The target is a PIN domain-containing protein from Sphingomonadaceae.

Target sequence: MKAVDTNILARFILADDEHQSAMASEILGAPVWVSLTVWLELGWVLSKRAALGRAMVADAIETLLQLGTIHTADRDGLSWAVTRYREGADWADMIHLVSARSVADGFVTFDRGIAIHAGQSPVPVETLI

Starting minibinder: SKDQLRKFVKGLKRMLAQAQREIREYRESGEKTEKSEAKYEQRLRDEKELIELIAELEEKAAQ

Co-folded model of the target and the binder:
């Protein structure tokens, strides 16, 4: 099983280069591993660099998570993060909460927005005043 | 954008075609092993998932 970088996923989603998008489709047709850091970067690449709307970014990531060839840590946590993102949460913030679930019993922040947007977070969120 | 959804669907259709080729190759194969049967069963699930995902995204693109 091969790990893939963000650009394999981005070329597959954006299909902005016929040759590279076809190669990306072929790679993703076999088992691949996608790390949390790649998911984090992908959200930024799609929303900020490619300027895709929030609904489109969410649809793309959700669809990737349903593909049987894509292996990742904490698929349920990523699915939760997509749901929160659709509702207005910051993608990076939600990925930080997902990554903390396996190793921490709380997430500490100065940003009130994280707790507000997290809803039912995988780890308790403490907002410092 | 609807145009970006259609481009994304094109990539999924390539994956679907690949899964369908592997399904046909297994069915036409003279030698079947436990490993090749397990891969075949996975490709049947992949085909079903891809068909459903493509239909969902195409519906969104048409709206």
């Amino acid at each position: 099983m091969k790990a893939v970088d963000t650009n394999i996923l981005a070329r597959f989603i954006l299909a902005d280069d016929e040759h590279q998008s076809a190669m990306a489709s072929e790679i993703l047709g076999a088992p691949v591993w996608v790390s949390l850091t790649v998911w984090l970067e992908l959200g930024w690449v799609l929303s900020k660099r490619a300027a895709l709307g929030r609904a489109m970014v969410a649809d793309a990531i959700e669809t990737l998570l349903q593909l049987g060839t894509i292996h990742t840590a904490d698929r349920d946590g990523l699915s939760w993060a997509v749901t929160r993102y659709r509702e207005g949460a910051d993608w990076a913030d939600m990925i930080h909460l997902v990554s903390a679930r396996s190793v921490a019993d709380g997430f500490v922040t100065f940003d009130r927005g994280i707790a507000i947007h997290a809803g039912q977070s995988p780890v308790p969120v403490e907002t410092l005043i | 954008s609807k145009d970006q959804l259609r481009k994304f669907v094109k990539g999924l259709k390539r994956m679907l075609a690949q899964a369908q080729r592997e399904i046909r190759e297994y069915r036409e194969s003279g030698e079947k092993t436990e490993k090749s049967e397990a891969k075949y069963e996975q490709r049947l699930r992949d085909e079903k998932e891809l068909i459903e995902l493509i239909a969902e995204l195409e519906e969104k693109a048409a709206q």

Every structure and effect described here comes from a computer prediction, and none has been measured.

## Position 14

What is the predicted binding outcome of swapping the binder's arginine 14 to histidine? A reduction. From the binder's first helix, Arg14 forms a salt bridge with the target's Glu18 and rests against Ala22 and Ser25. Histidine keeps the packing but, being shorter and mostly uncharged, loses the bridge, which probably explains the drop. The starting design remains the baseline.

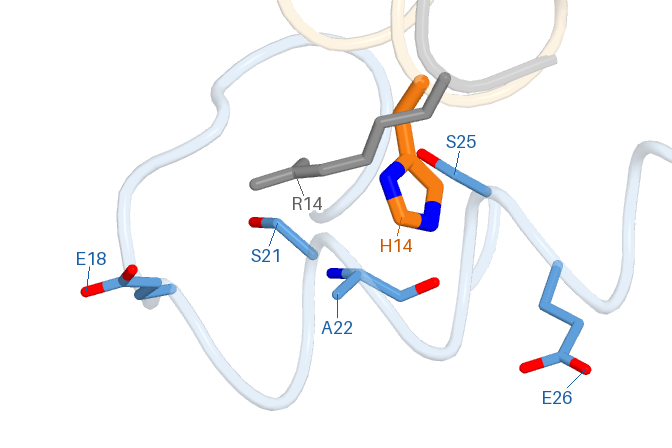
Arginine 14 to histidine, with the old side chain in gray, the new one in orange and target residues, including Glu18, Ala22 and Ser25, in blue. Dashes in these pictures mark polar contacts in a single prediction; the text goes by what most predictions agree on, which may be fewer bonds.

## Positions 4 and 7

Would a mutant with glutamine 4 to isoleucine and lysine 7 to valine bind better or worse than the baseline? Far worse in the prediction, which no longer places the binder reliably. Gln4 had hydrogen-bonded to the target's backbone at Ile13 and Leu14 and packed against Leu52 and Met56, while Lys7 grazed Leu14 and Ala15. Isoleucine's side chain cannot hydrogen-bond, and both newcomers branch close to the backbone, which suits helices poorly. Either swap could be responsible.

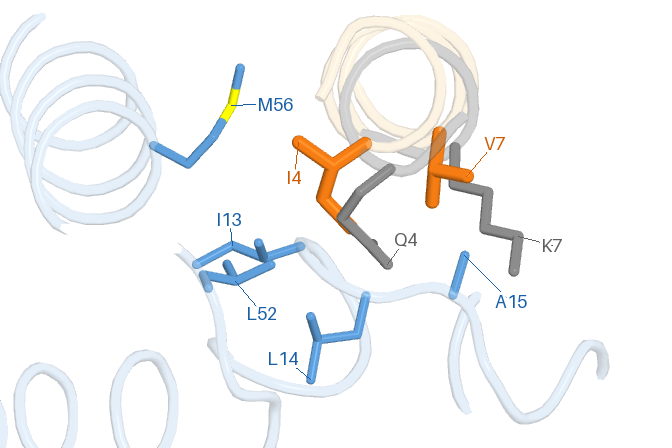
Glutamine 4 to isoleucine and lysine 7 to valine, with target Ile13, Leu14, Ala15, Leu52 and Met56.

## Position 60

Does lysine 60 to histidine sacrifice binding strength? Yes, predicted strength falls. Lys60, on the binder's second helix, makes a salt bridge with the target's Asp59, though it also lies near the positive Arg86. Histidine hardly reaches Asp59. The bridge seems worth more than any relief from repulsion, even with binder Lys7 now settling against target Ala15.

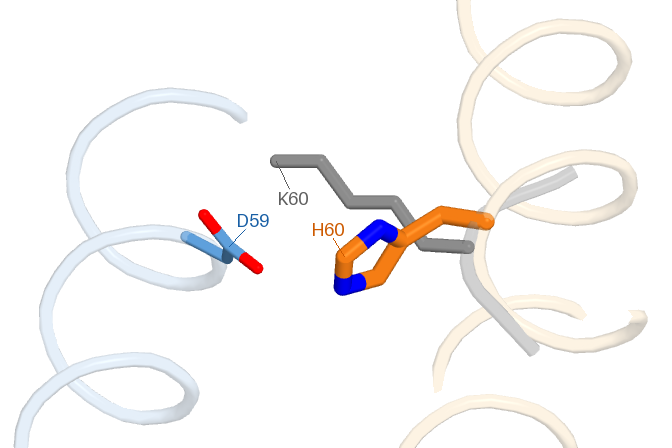
Lysine 60 to histidine, beside target Asp59.

## Positions 4 and 8

What happens to binding with glutamine 4 to tyrosine and phenylalanine 8 to threonine? A large predicted reduction, with no dependable bound arrangement. The binder's Phe8 had filled a mostly hydrophobic patch made of target Phe12, Ile13, Met56, Ala60 and Thr63. Small, polar threonine would probably leave it underfilled, and tyrosine may be too bulky for Gln4's spot. Their effects cannot be separated.

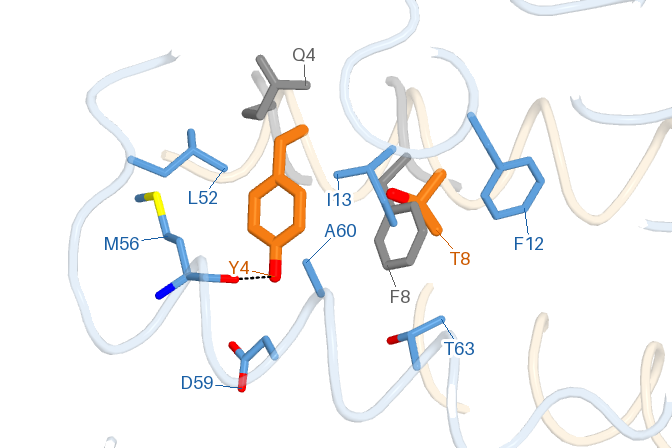
Glutamine 4 to tyrosine and phenylalanine 8 to threonine, with target Phe12, Ile13, Leu52, Met56, Ala60 and Thr63.

## Position 46

Would the aspartate 46 to asparagine mutant bind better or worse than the baseline? Better, the prediction says. Both side chains, on the second helix, only brush the target's loop residues Gly68 and Thr69, with asparagine also skimming Gly29. Binder Gly11 gains a backbone hydrogen bond to target Ser25, while binder Arg43 loses its bond to the Gly29 backbone. Plausibly, a neutral group is easier to shield from water here than a negative charge. This mutant becomes the baseline.

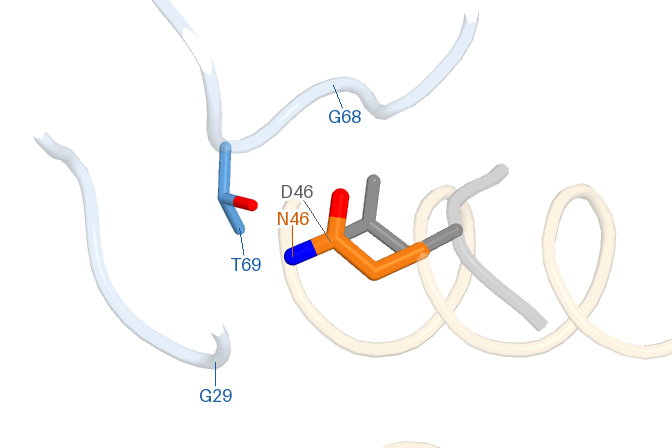
Aspartate 46 to asparagine, near target Gly29, Gly68 and Thr69.

## Position 18

Does glutamine 18 to arginine cost binding strength? Yes, it is expected to. Glutamine lies against the target's Glu26, and arginine adds a salt bridge to that contact. Elsewhere, however, binder Gln4 leaves target Met56, and binder Gly11 loses its bond to Ser25. The new bridge may come at the price of a poorer seat for the first helix.

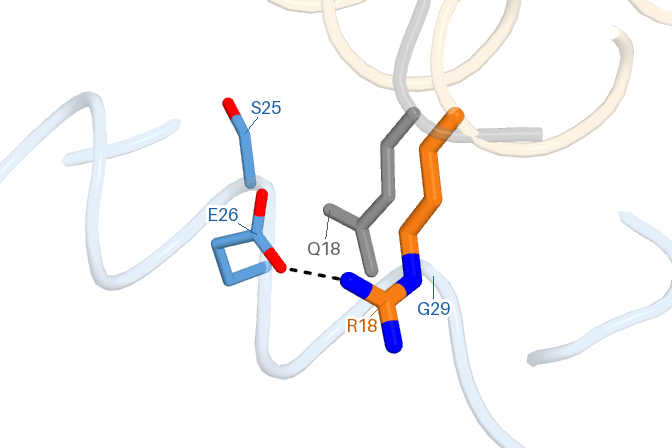
Glutamine 18 to arginine, with target Ser25, Glu26 and Gly29.

## Positions 17 and 46

What is the binding outcome of alanine 17 to glycine together with asparagine 46 to aspartate? A large computed reduction. Aspartate gives up the faint touch on target Gly29 and undoes the earlier gain, although binder Arg43 recovers its hydrogen bond. Neither residue at position 17 steadily contacts the target. Since the fall exceeds that earlier gain, glycine probably adds its own cost by loosening the first helix.

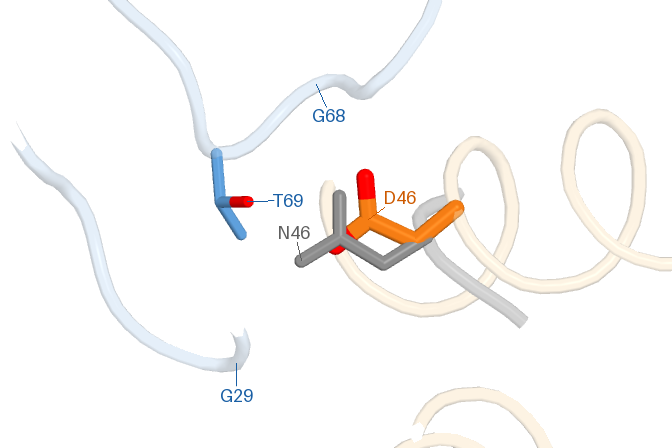
Asparagine 46 to aspartate, near target Gly29, Gly68 and Thr69.

## Position 7

Would the lysine 7 to tyrosine mutant bind better or worse than the baseline? Far worse by prediction, and its position on the target becomes uncertain. Lys7 only skims the target's Ile13, Leu14 and Ala15, so lost contacts hardly explain this. Perhaps this edge accommodates a flexible, charged chain better than a rigid ring.

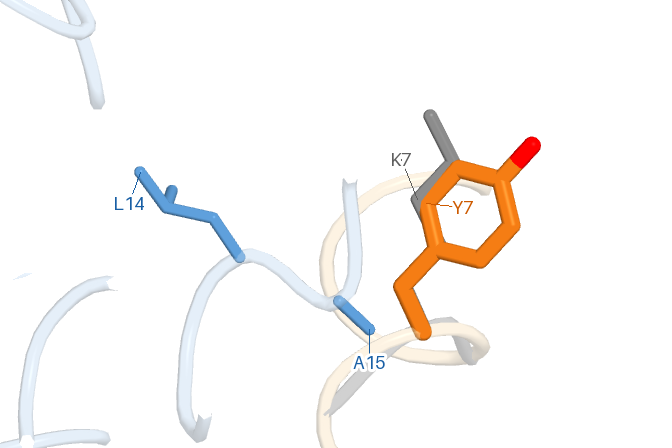
Lysine 7 to tyrosine, beside target Leu14 and Ala15.

## Positions 49 and 53

Do glutamate 49 to glutamine and leucine 53 to alanine sacrifice binding strength? No, predicted strength improves. Gln49 keeps glutamate's hydrogen bond to the target's Gly68 backbone, while Ala53 retreats from Thr63 and Gln66, where leucine had packed. The binder's Asn46, Leu50 and Leu57 now meet target Gly68, Leu67 and Thr63 respectively, though Gly11 loses its bond to Ser25. Less bulk may let the second helix settle closer, but this mutant alone cannot apportion credit. Both swaps join the baseline.

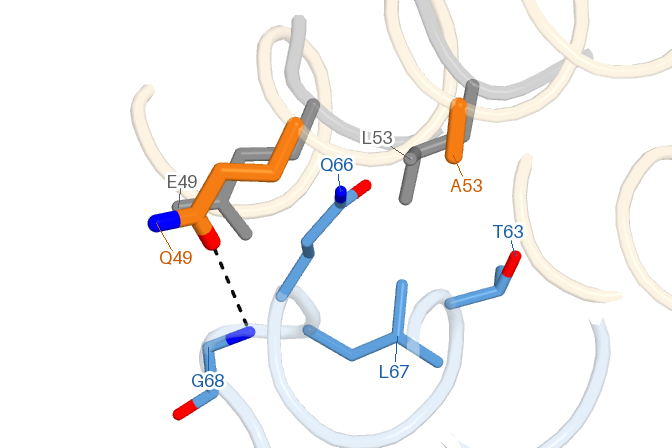
Glutamate 49 to glutamine and leucine 53 to alanine, with target Thr63, Gln66, Leu67 and Gly68.

## Positions 18 and 49

What do glutamine 18 to histidine and glutamine 49 to threonine do to binding? No meaningful shift is predicted. His18 gives up glutamine's light touches on target Ser25, Glu26 and Gly29. Thr49 trades the Gly68 hydrogen bond for packing against Gln66 and Leu67, and binder Leu57 slips off Thr63. Gains and losses may cancel, and the baseline stands.

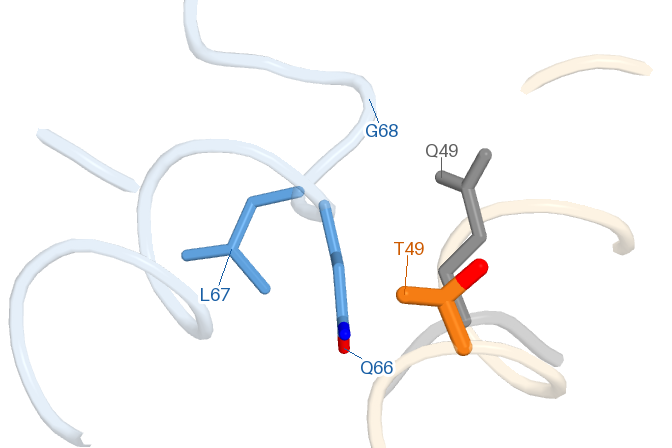
Glutamine 49 to threonine, beside target Gln66, Leu67 and Gly68.

## Position 46 again

Would the asparagine 46 to leucine mutant bind better or worse than the baseline? It is predicted to bind better. Where asparagine leaned on the target's Gly68, leucine nestles against Gly29, Leu67 and Thr69, suggesting that this site prefers a nonpolar group.

The binder's neighboring residues adjust too. Met15 shifts from target Ser25 to Gly29, Arg43 regains its bond to the Gly29 backbone, and Gln49 packs against Leu67, while Leu57 leaves Thr63. Leu46 is carried forward.

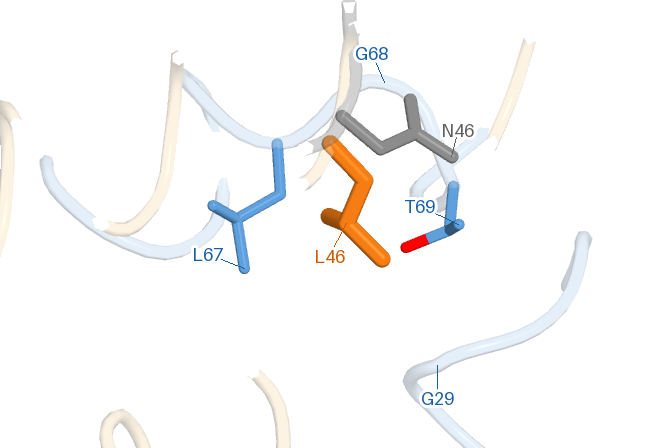
Asparagine 46 to leucine, among target Gly29, Leu67, Gly68 and Thr69.

## Position 38

Does alanine 38 to lysine give up binding strength? No, computed strength is preserved. Neither side chain makes lasting contact with the target, so the added charge probably just faces water. Binder Met15 loses touch with target Leu67 at no evident cost. With nothing gained, the baseline keeps Ala38.

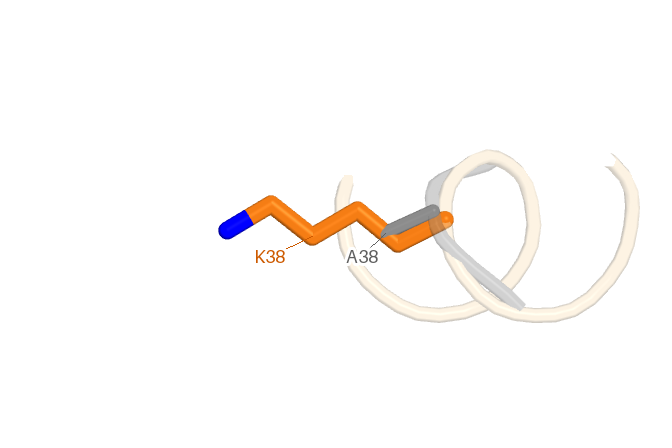
Alanine 38 to lysine, with no target residue close enough to draw.

## Another swap at position 46

What is the binding outcome of leucine 46 to isoleucine? A predicted reduction. Isoleucine keeps the target's Thr69 and picks up Gly68, but misses Gly29 and Leu67; binder Met15 also comes off Leu67. The two side chains are equally large and similarly greasy, so shape is the likely difference. Leucine branches farther from the backbone, which seems to put its tip where this site can use it.

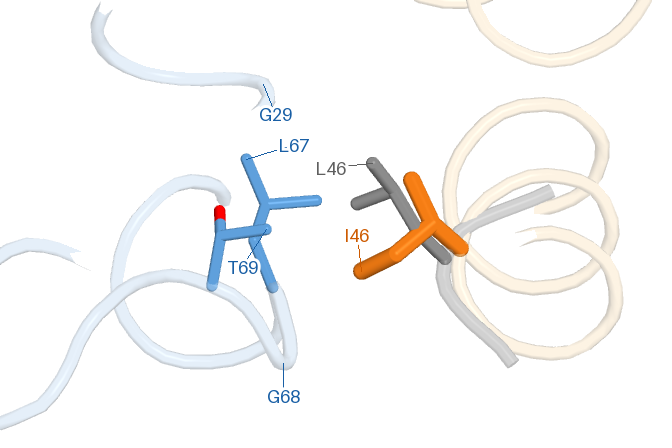
Leucine 46 to isoleucine, among target Gly29, Leu67, Gly68 and Thr69.

## Positions 8 and 43

Would a mutant with phenylalanine 8 to tyrosine and arginine 43 to methionine bind better or worse than the baseline? Far worse in the model, and the binder shifts on the target. Tyr8 hydrogen-bonds to the target's Met56 backbone and packs against Ile13, Leu52 and Met56, abandoning Phe12, Ala60 and Thr63. Met43 loses arginine's bond to Gly29 and only grazes Gln66 and Leu67.

The binder's Lys10, Arg14 and Met15 find new contacts, but its Leu12 leaves target Phe12 and Thr63, and its Gln4 leaves Leu52. Tyrosine's hydroxyl may pull the ring out of its hydrophobic seat, though Met43 could share the blame.

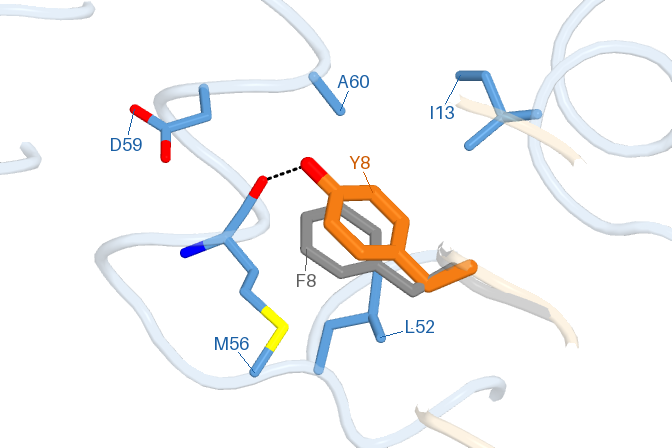
Phenylalanine 8 to tyrosine, with the old binder laid onto the new pose, near target Ile13, Leu52, Met56, Asp59 and Ala60.

## Position 3

Does aspartate 3 to glutamate sacrifice binding strength? No, it holds steady in the prediction. The swap lengthens an acidic side chain near the start of the first helix, and neither version engages the target consistently. Asp3 stays.

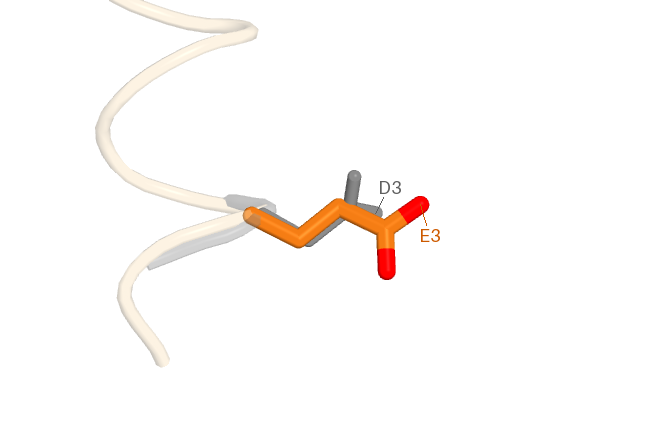
Aspartate 3 to glutamate, with no target residue near enough to show.

## Position 58

How does glutamate 58 to aspartate affect binding? No meaningful shift is expected. Neither acid has a steady partner on the target. Binder Met15 loses target Leu67 and binder Arg43 loses its bond to Gly29, which suggests that these contacts matter little. The baseline is unchanged.

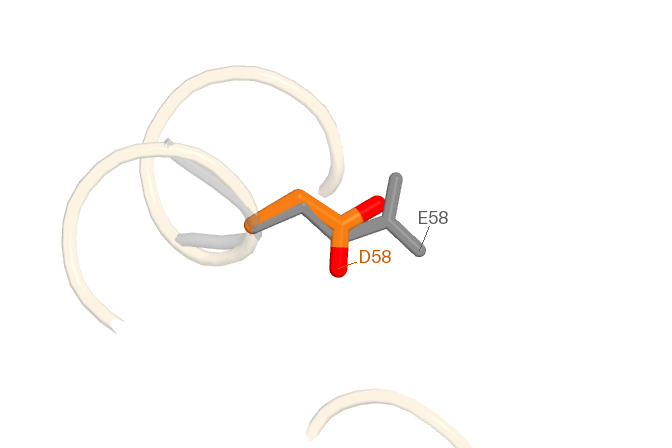
Glutamate 58 to aspartate, with no target residue in view.

## Position 49

Would the glutamine 49 to glutamate mutant bind better or worse than the baseline? Neither; it is predicted to be about the same, so Gln49 stays. Both side chains pack against the target's Leu67 and hydrogen-bond to the Gly68 backbone, and binder Met15 again lets go of Leu67. This reversal hints that Ala53 supplied the earlier paired gain, although position 46 has changed since.

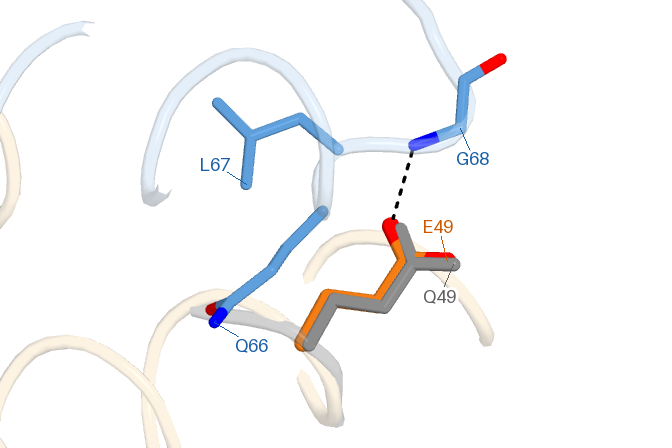
Glutamine 49 to glutamate, beside target Gln66, Leu67 and Gly68.

## What this target wants

The best design carries aspartate 46 to leucine, glutamate 49 to glutamine and leucine 53 to alanine. It is predicted to bind far better than the start, through a confidently modelled interface.

Final sequence: SKDQLRKFVKGLKRMLAQAQREIREYRESGEKTEKSEAKYEQRLRLEKQLIEAIAELEEKAAQ

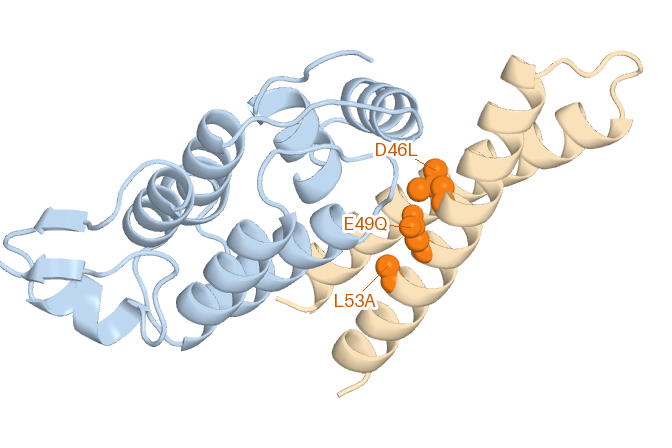
The final complex, with the target in pale blue, the binder in pale orange and the side chains that differ from the start as orange spheres.

The predictions favor a hydrophobic center on the binder's first helix, with Phe8, Leu12 and Met15 gathered around the target's Phe12 and Leu5 against Met56. Of these, only Phe8 was swapped, always alongside another change, and both mutants fared badly. Around that center they favor long, positive side chains: binder Arg14 paired with target Glu18, which Lys10 also reaches, and binder Lys60 with target Asp59. Histidine replaces neither Arg14 nor Lys60.

On the second helix, they favor leucine at binder position 46, ahead of asparagine, aspartate or isoleucine, and probably a small residue at 53, which may let Leu50 reach the target's Leu67. Position 49 accepts glutamine or glutamate, and the swaps at the noncontacting positions 3, 38 and 58 make little difference.

The predictions argue against tyrosine at binder position 7, against arginine at 18 despite its salt bridge and, less directly, against glycine at 17 or replacing Gln4. Above all, they favor side chains that fit their own sites while leaving the rest of the helix well seated.